The target is acetamidase from Myxococcota: MFQATLRQHYALEEVDLLVLEETYVGDVGPGDELTVALPDGTEAAFTVHDLAWGSAMNAHNPPLTLIVKGLKGAHPVAGAIVATPL

The starting binder is a nanobody, numbered sequentially along its chain: QVQLQESGGGSVQPGGSLTLSCAASGYGYRPVATGWFRQAPGKENEGVAAIDGADGRTTYADSVKGRFTISRDNAKDTVYLRMNSLKPEDTAIYYCASLVIDLTTQTVKYYWGQGTQVTVSS

Computed backbone of the complex, before any changes:
């Protein structure tokens, strides 16, 4: 199970970046399917394509940043919950 | 297209201080995050400190908390690492790196500096 709070969202042409607060719990990796809460109360599903910093991360530093696919058109905001689907 | 240049490394005695600088140049630069990383001989690269490109929040490795401070001067496109109370185990090559959005291709890119040596010995 993975759960995190969204710090920042960047929408790019082929992928989106989700920068996560350092308070996340659980594990995440490429191929994982997650959801993010949207302001209208619904959720958007997406697939993790990669982790931005890879093995250079140390104890939540730099902040965990997901490179994701499938989020096209959704605009989650800071504070949204990103999680493994229930 | 982005270049990162570190400076400020050198030799100091234990307990000493150094400030590293990482100056960015180039076009199409929009950093998501900039960080300092270090590699000691025979060890893996480790993250030391990072600063968020949007809101400026900072994070640190536990081994440097309270001793190191990362900061940014957006007018100069420069990120600093102030290192106080240096210990022999802080000896390493220090690299700055930036995760950026390439505005031309709308893709994510990583840029690394060439590294600057910090040596702490009595």
């Amino acid at each position: 199970m993975f759960q995190a709070t969204l710090r920042q969202h960047y929408a790019l042409e082929e992928v989106d970046l989700l920068v996560l607060e350092e308070t996340y719990v659980g594990d995440v990796g490429p191929g994982d399917e997650l959801t993010v809460a949207l302001p209208d109360g619904t959720e958007a599903a997406f697939t993790v394509h990669d982790l931005a910093w890879g093995s250079a991360m140390n104890a939540h530093n730099p902040p965990l940043t997901l490179i994701v696919k499938g989020l096209k058109g959704a605009h989650p905001v800071a504070g949204a919950i990103v999680a493994t689907p229930l | 297209q982005v270049q990162l240049q570190e400076s400020g490394g050198g030799s100091v005695q234990p307990g000493g201080s150094l400030t590293l600088s990482c100056a960015a140049s180039g076009y199409g630069y929009r950093p998501v995050a900039t960080g300092w990383f270090r590699q000691a001989p025979g060890k893996e690269n480790e993250g030391v400190a990072a600063i968020d490109g949007a809101d400026g929040r900072t994070t640190y490795a536990d081994s440097v908390k309270g001793r190191f401070t990362i900061s940014r001067d957006n007018a100069k496109d420069t990120v600093y690492l102030r290192m106080n109370s240096l210990k022999p185990e802080d000896t390493a090559i220090y690299y700055c790196a930036s995760l950026v959005i390439d505005l031309t291709t709308q893709t994510v890119k990583y840029y690394w500096g060439q590294g600057t040596q910090v040596t702490v010995s009595s």

All structures and outcomes here are computed predictions, and none has been tested by experiment.

## Candidate 1: A33L

Q: Binder Ala33, in CDR1, only grazes target Trp53. Would you call A33L a gain or a loss for predicted binding?

A: Seemingly a gain. Leu33 reaches target Pro63, and binder Trp112 now rests on target Trp53. The larger side chain probably fills space left open in this design. This candidate becomes the parent, the best design so far, on which further substitutions are made.

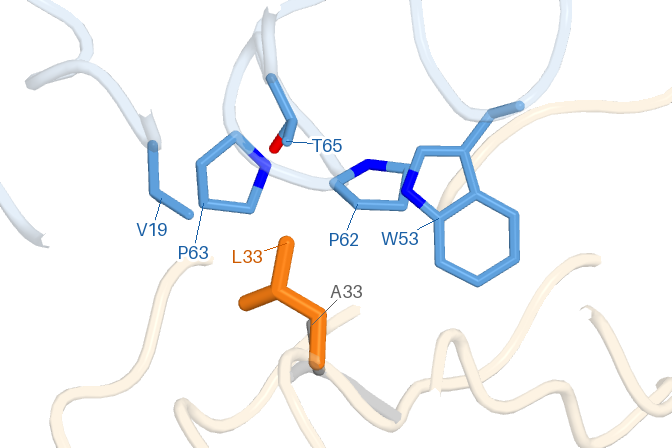
A33L near target Trp53, Pro62 and Pro63, with the old side chain gray, the new one orange and target residues blue. Dashes in these pictures mark polar contacts in a single prediction; only those that persist from model to model count as bonds in the text.

## Candidate 2: V108P and Y110K

Q: In the binder's CDR3, Val108 touches target Leu17, while Tyr110 lies against target Ala52 and Trp53 and hydrogen-bonds to the latter's backbone. How do V108P and Y110K alter the interaction?

A: The predicted interaction is enhanced, and both are carried forward. Pro108 covers target Leu12, Val15 and Leu17, while Lys110 stays against Trp53 and bonds to the Ala52 backbone. Broader nonpolar contact may help, though neither substitution can be credited alone.

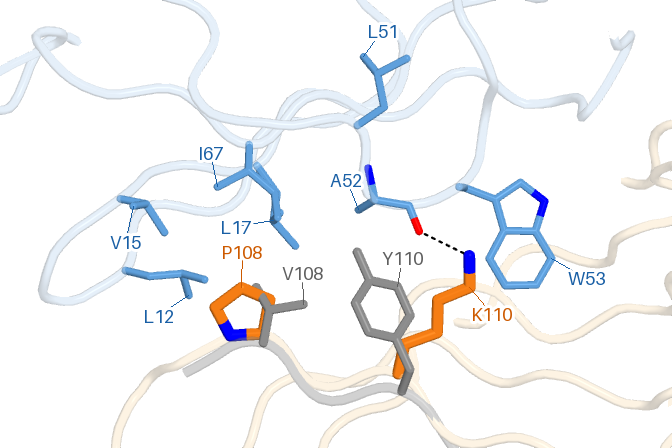
V108P and Y110K with target Leu12, Val15, Leu17, Ala52 and Trp53.

## Candidate 3: A54E

Q: Binder Ala54, in CDR2, brushes target Gln8 and Tyr10. Does A54E give better affinity than the parent has?

A: No, predicted affinity is about equal, so the parent stays. Glu54 leans on Tyr10 but finds no charged partner, which may be why the added contact brings little.

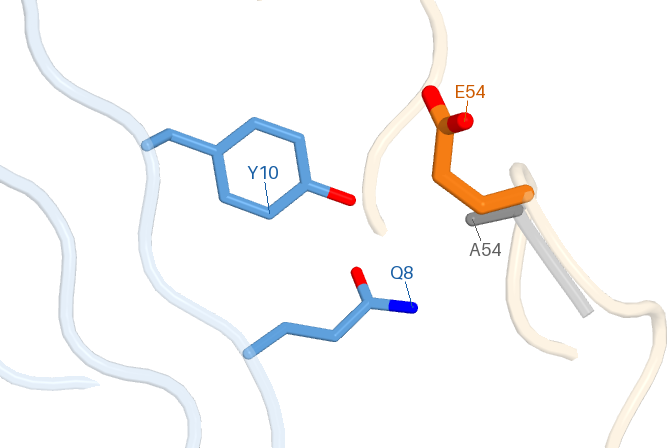
A54E beside target Gln8 and Tyr10.

## Candidate 4: D52G and D55A

Q: In the binder's CDR2, Asp52 forms a salt bridge with target Arg7, which Asp55 only just reaches. Is D52G with D55A a gain or a loss, in your view?

A: A predicted loss, and the pair is dropped. Neither new residue keeps a lasting hold on the target. Removing both carboxylates probably deprives the positive Arg7 of a countercharge on this loop.

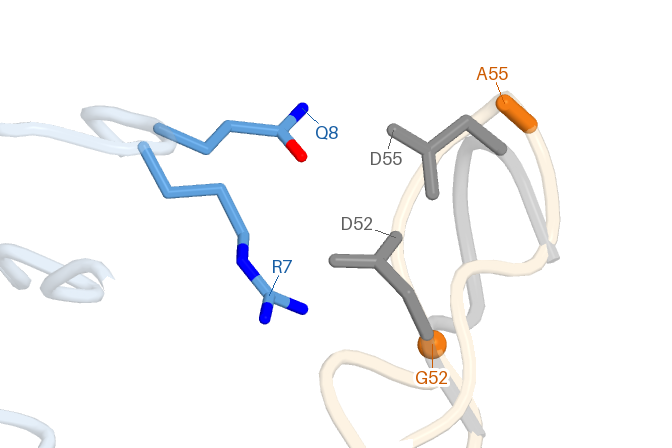
D52G and D55A near target Arg7 and Gln8.

## Candidate 5: R30N and T34V

Q: In the binder's CDR1, Arg30 lies against target Tyr10, and Thr34 skims target Trp53. What do R30N and T34V do to the interaction?

A: The modelled interaction is diminished, so neither is kept. Neither Asn30 nor Val34 touches the target consistently. Asparagine may be too short to reach the tyrosine ring, although T34V could share the blame.

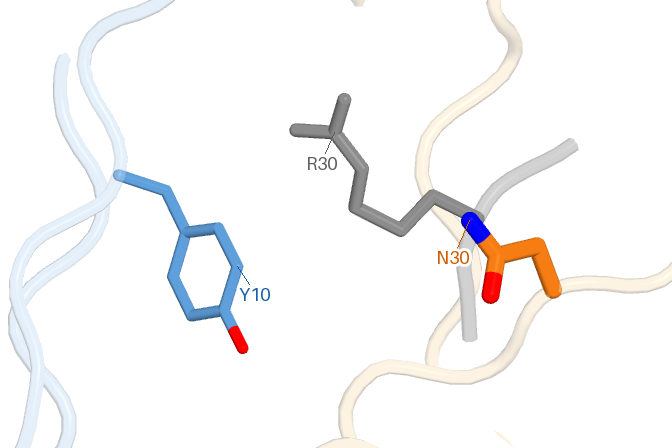
R30N beside target Tyr10.

## Candidate 6: I101V and P108V

Q: In the binder's CDR3, Ile101 contacts target Tyr10 and Leu12, and Pro108 covers target Leu12, Val15 and Leu17. Do I101V and P108V improve on the parent's affinity?

A: No, predicted affinity is poorer, and the parent stands. Val101 no longer reaches Tyr10, and Val108 misses Val15. Both remain nonpolar, so the likely cost is a less complete fit to this hydrophobic patch.

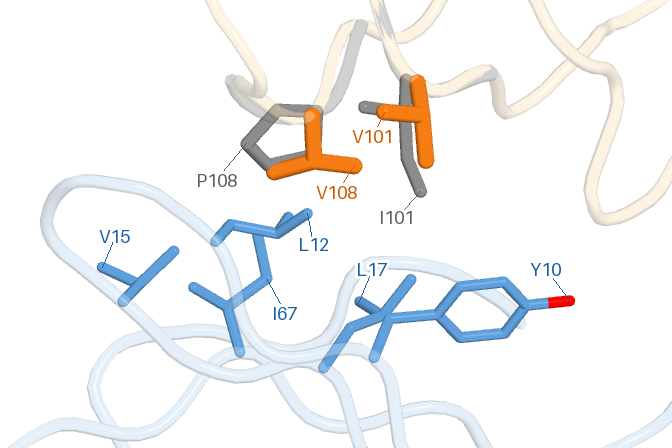
I101V and P108V with target Tyr10, Leu12, Val15 and Leu17.

## Candidate 7: I101T and P108R

Q: Binder Ile101 and Pro108 together span target Tyr10, Leu12, Val15 and Leu17. Would you expect a gain or a loss from I101T with P108R?

A: A large predicted loss, and the pair is discarded. The binder cannot be placed reliably on the target, so there are no new contacts to read. Plausibly, a small polar threonine and a long, charged arginine are poor partners for so oily a surface.

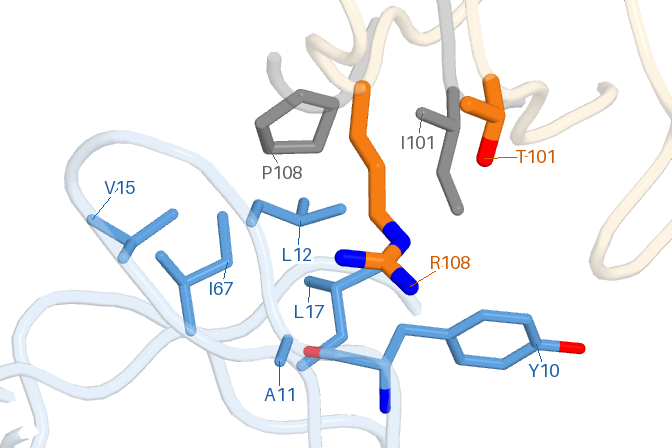
I101T and P108R, overlaid on the parent's pose, near target Tyr10, Leu12, Val15 and Leu17.

## Candidate 8: G35Y and D52G

Q: Binder Gly35, in CDR1, scarcely meets target Trp53, and binder Asp52 pairs with target Arg7. How do G35Y and D52G change the interaction?

A: They leave the predicted interaction essentially unaltered and are not adopted. Tyr35 settles against target Trp53 and Pro62, but binder Phe37 and Ala50 lose touch with that tryptophan. Binder Asp55 takes over the salt bridge to Arg7. These exchanges may cancel, and the surviving aspartate could explain the difference from candidate 4.

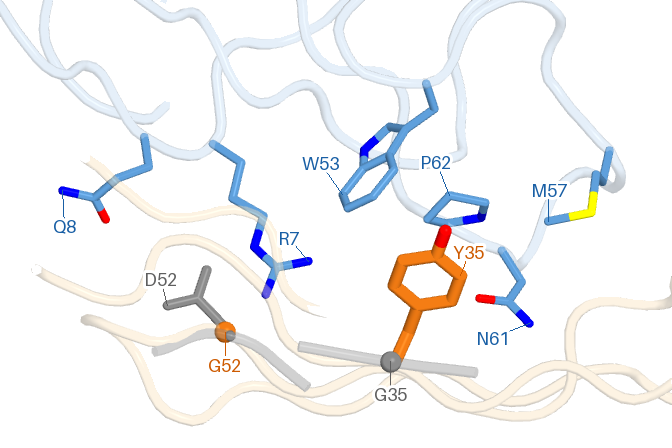
G35Y and D52G with target Arg7, Trp53 and Pro62.

## Candidate 9: L99V

Q: Binder Leu99, in CDR3, sits against target Ala52, Trp53 and Thr65. Does L99V give better affinity than the parent has?

A: No, computed affinity is poorer, so leucine stays. Val99 keeps Ala52 and Trp53 but falls short of Thr65, and binder Lys110 slips off Trp53. This site seems to need more reach than valine offers.

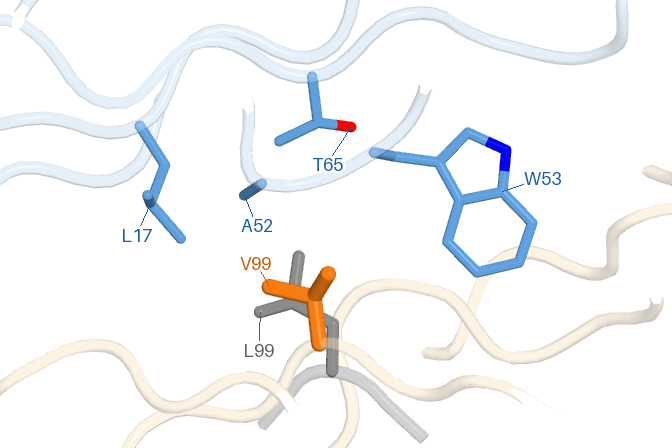
L99V among target Leu17, Ala52, Trp53 and Thr65.

## Candidate 10: V32I and P108V

Q: Binder Val32, in CDR1, touches target Tyr10, and binder Pro108 rests on target Leu12, Val15 and Leu17. Is V32I with P108V a gain or a loss for predicted binding?

A: Seemingly a loss, leaving the parent in place. Ile32 still touches Tyr10, but Val108 retains only Leu17. As in candidate 6, valine covers less than proline, which is a plausible cause, though neither candidate tests P108V alone.

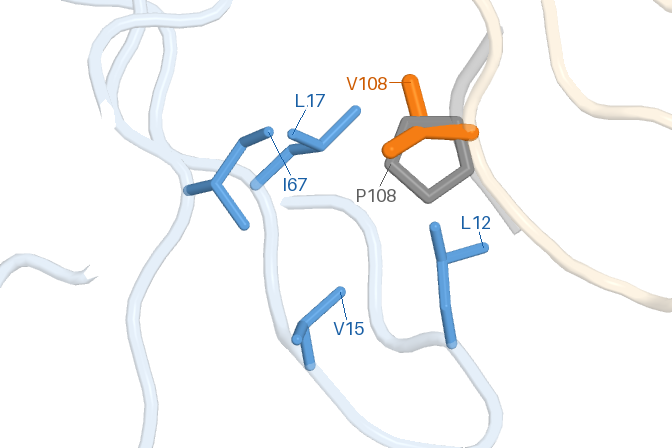
P108V facing target Leu12, Val15 and Leu17.

## Candidate 11: L99M and K110I

Q: Binder Leu99 contacts target Ala52, Trp53 and Thr65, while binder Lys110 bonds to the Ala52 backbone and lies along Trp53. How do L99M and K110I alter the interaction?

A: The predicted interaction is diminished, and both are set aside. Met99 keeps leucine's partners, while Ile110 touches Trp53 without the hydrogen bond. Binder Ala50 and Ala97 also leave Trp53, although new contacts form with target Ala56. Giving up the lysine may matter, but the two effects cannot be separated.

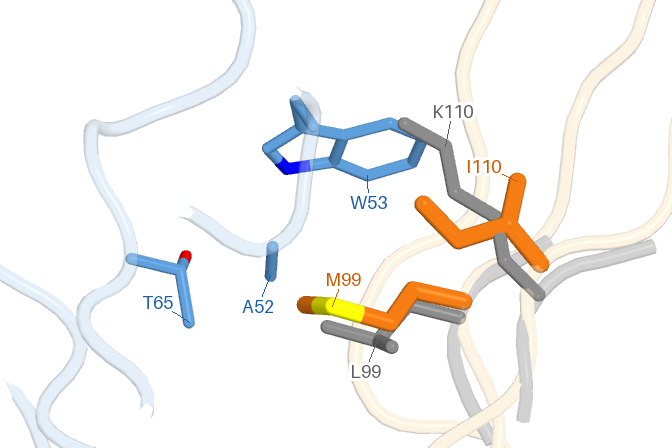
L99M and K110I with target Ala52, Trp53 and Thr65.

## Candidate 12: L33F and L99F

Q: Binder Leu33 touches target Trp53 and Pro63, and binder Leu99 touches target Ala52, Trp53 and Thr65. Do L33F and L99F give better affinity than the parent has?

A: Yes, predicted affinity is better, and this becomes the parent. Phe33 meets target Val19 and Pro63, while Phe99 spans target Leu17, Ala52, Trp53 and Ile67. Binder Asp55 also gains a salt bridge to target Arg7. The broad rings probably fill this nonpolar surface more fully, though this candidate cannot tell us whether both are needed.

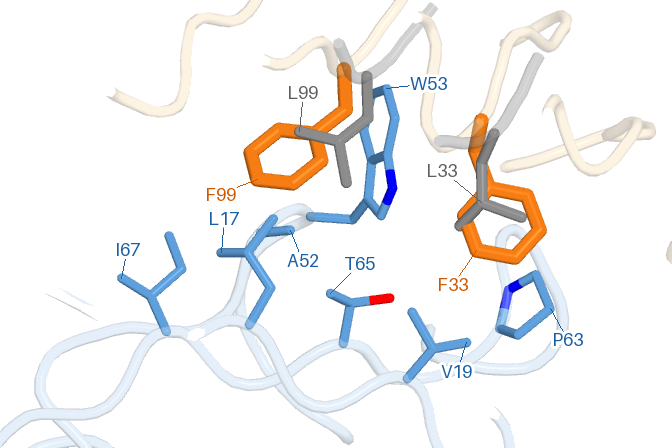
L33F and L99F among target Leu17, Val19, Trp53, Pro63 and Ile67.

## Candidate 13: R57V and F99L

Q: Binder Arg57, in CDR2, forms a salt bridge with target Glu21 and lies against target Arg7 despite their like charges. Binder Phe99 contacts target Leu17, Ala52, Trp53 and Ile67. Would you judge R57V with F99L a gain or a loss?

A: A large loss in predicted binding, so the parent is retained. Val57 touches Arg7 but cannot pair with Glu21, and Leu99 trades Leu17 and Ile67 for target Thr65. The missing charge pair and the reduced hydrophobic contact probably add up.

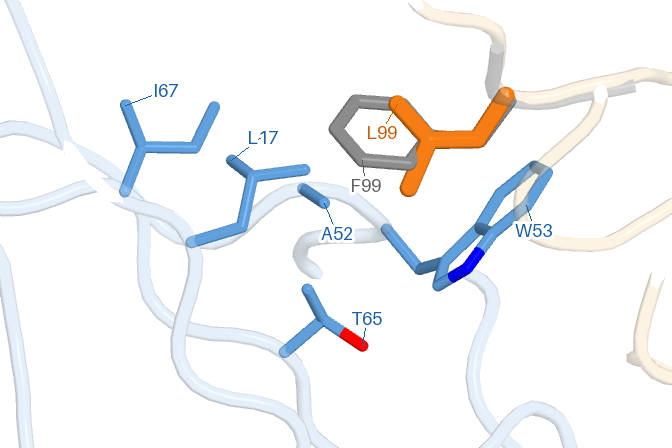
F99L with target Leu17, Ala52, Trp53, Thr65 and Ile67.

## Candidate 14: F33A

Q: Binder Phe33 rests on target Val19 and Pro63. How does F33A affect the interaction?

A: It leaves the modelled interaction about the same, and the parent keeps Phe33. Ala33 merely grazes target Trp53, while binder Asp52 picks up a hydrogen bond to target Gln8. Bulk here helps in candidate 1 yet seems dispensable in this parent, suggesting that Phe99 is the more important ring in candidate 12.

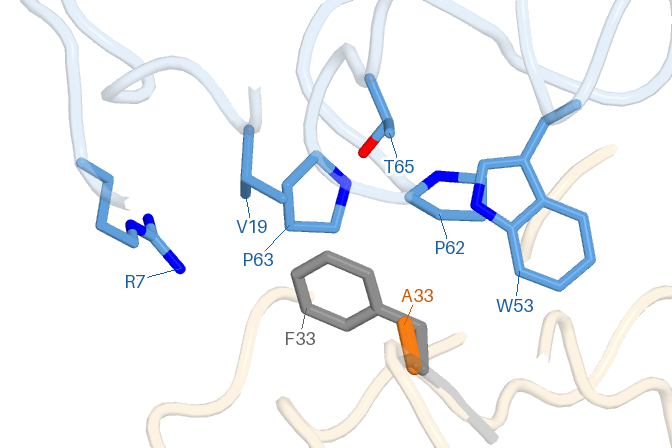
F33A near target Val19, Trp53 and Pro63.

## Candidate 15: R57W and P108E

Q: Binder Arg57 engages target Arg7 and Glu21, and binder Pro108 covers target Leu12, Val15 and Leu17. Do R57W and P108E raise affinity above the parent's?

A: No, expected affinity is poorer, and neither is kept. Trp57 lies on target Arg7 and Pro63 without pairing with Glu21, and binder Asp52 loses its salt bridge to Arg7. Glu108 leaves proline's partners for target Ile67. Both the broken charge pairs and a carboxylate on nonpolar ground could contribute.

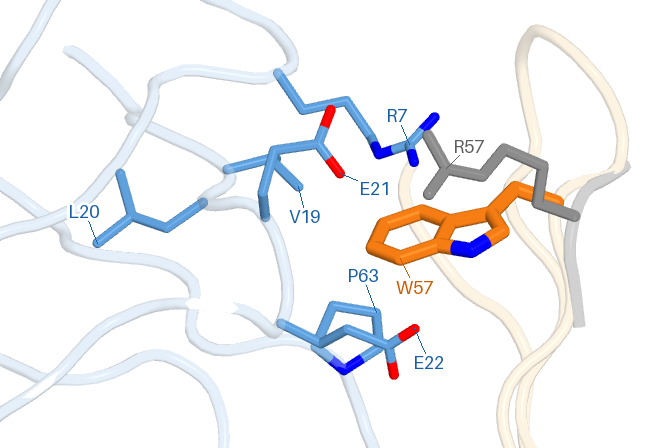
R57W with target Arg7, Glu21 and Pro63.

## Candidate 16: K110T

Q: Binder Lys110 hydrogen-bonds to the backbone of target Ala52 and leans on target Trp53. Is K110T a gain or a loss for predicted binding, in your view?

A: Seemingly a loss, so lysine stays. Thr110 preserves both the hydrogen bond and the Trp53 contact, and binder Arg57 even adds a salt bridge to target Glu22. The contacts do not explain this result.

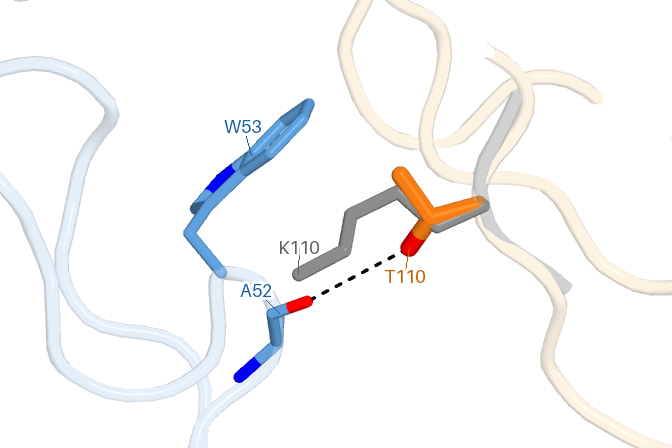
K110T beside target Ala52 and Trp53.

## Candidate 17: R57F

Q: Binder Arg57 lies along target Arg7 and pairs with target Glu21. How does R57F alone alter the interaction?

A: The computed interaction is diminished, and arginine is retained. Phe57 still rests on Arg7 and removes the like-charge pairing, but it offers Glu21 no partner. The salt bridge appears to be worth more than relief from that repulsion.

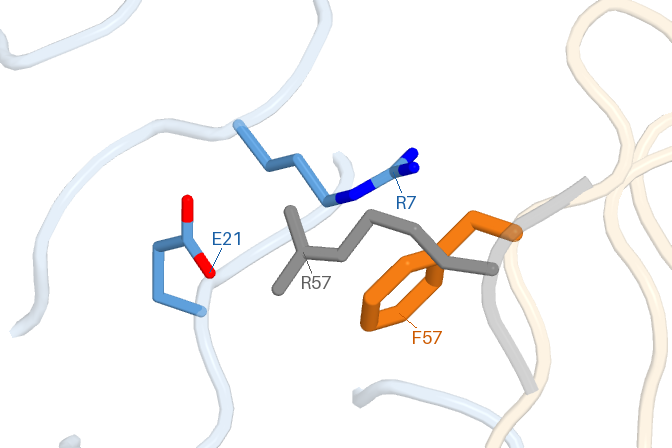
R57F near target Arg7 and Glu21.

## Candidate 18: R57D and K110G

Q: Binder Arg57 contacts target Arg7 and Glu21, while binder Lys110 holds target Ala52 and Trp53. Do R57D and K110G give better affinity than the parent has?

A: No, predicted affinity is far poorer, and the parent stands. Asp57 hardly reaches Arg7, Gly110 makes no stable contact, and binder Asp55 loses its salt bridge to Arg7. Two separate anchors are probably weakened at once, and Glu21 may also repel the new carboxylate.

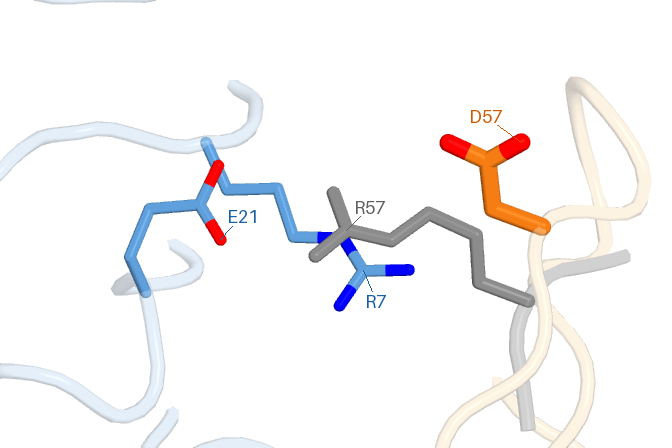
R57D with target Arg7 and Glu21.

## Candidate 19: A97G and Q106H

Q: In the binder's CDR3, Ala97 touches target Trp53, and Gln106 lies against target Glu13, with a hydrogen bond between their backbones. Would you call A97G with Q106H a gain or a loss?

A: Seemingly neither; the prediction is a wash, and the parent stays. Gly97 nearly loses Trp53, but binder Trp112 comes into contact with it, perhaps compensating. His106 keeps the backbone bond, which needs no particular side chain.

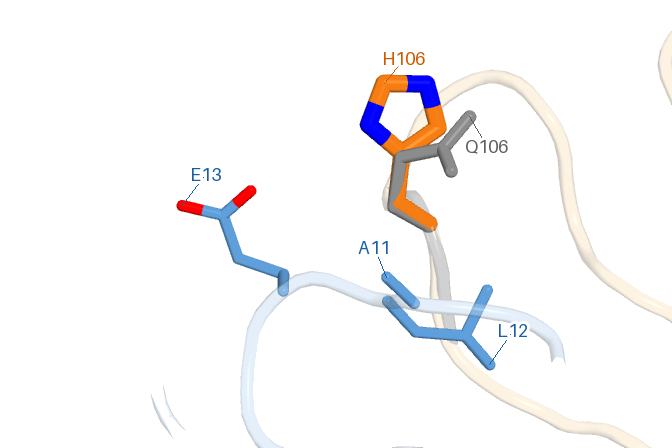
Q106H beside target Ala11, Leu12 and Glu13.

## What the target wants from a binder

The best design is candidate 12, which carries A33F, L99F, V108P and Y110K and is predicted to bind far better than the starting nanobody, with a confidently modelled interface.

Its sequence is: QVQLQESGGGSVQPGGSLTLSCAASGYGYRPVFTGWFRQAPGKENEGVAAIDGADGRTTYADSVKGRFTISRDNAKDTVYLRMNSLKPEDTAIYYCASFVIDLTTQTPKKYWGQGTQVTVSS

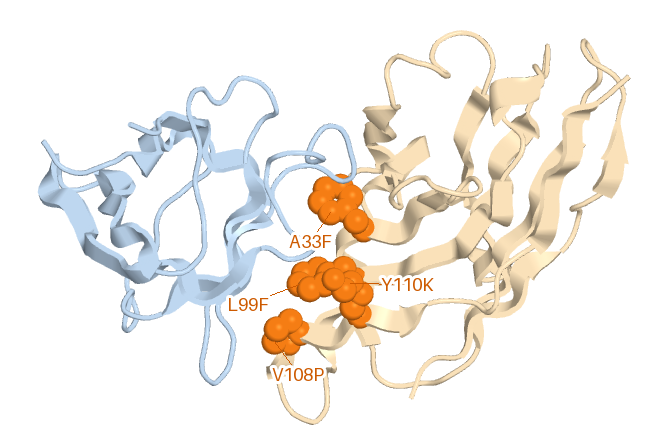
The whole final complex, with the target pale blue, the binder pale orange and the side chains that differ from the start as orange spheres.

The predictions favor a CDR3 that covers the target's nonpolar surface broadly. Binder position 99 suits a large aromatic, with phenylalanine reaching from target Ala52 and Trp53 to Leu17 and Ile67. Binder Ile101 and Pro108 cover target Tyr10, Leu12, Val15 and Leu17, although neither is tested alone. At binder position 110, lysine is preferred beside target Ala52 and Trp53, for reasons the contacts do not settle.

In CDR2 they favor complementary charges: binder Arg57 for target Glu21, and an aspartate at binder position 52 or 55 for target Arg7. Binder Arg30, against target Tyr10, may also be worth keeping. Binder positions 54, 97 and 106 tolerate the substitutions tried, as does 33 once Phe99 is present.

The predictions argue against shrinking the binder's hydrophobic side chains at 99 and 101, putting charge at 108, replacing Arg57 or Lys110, and removing Asp52 and Asp55 together.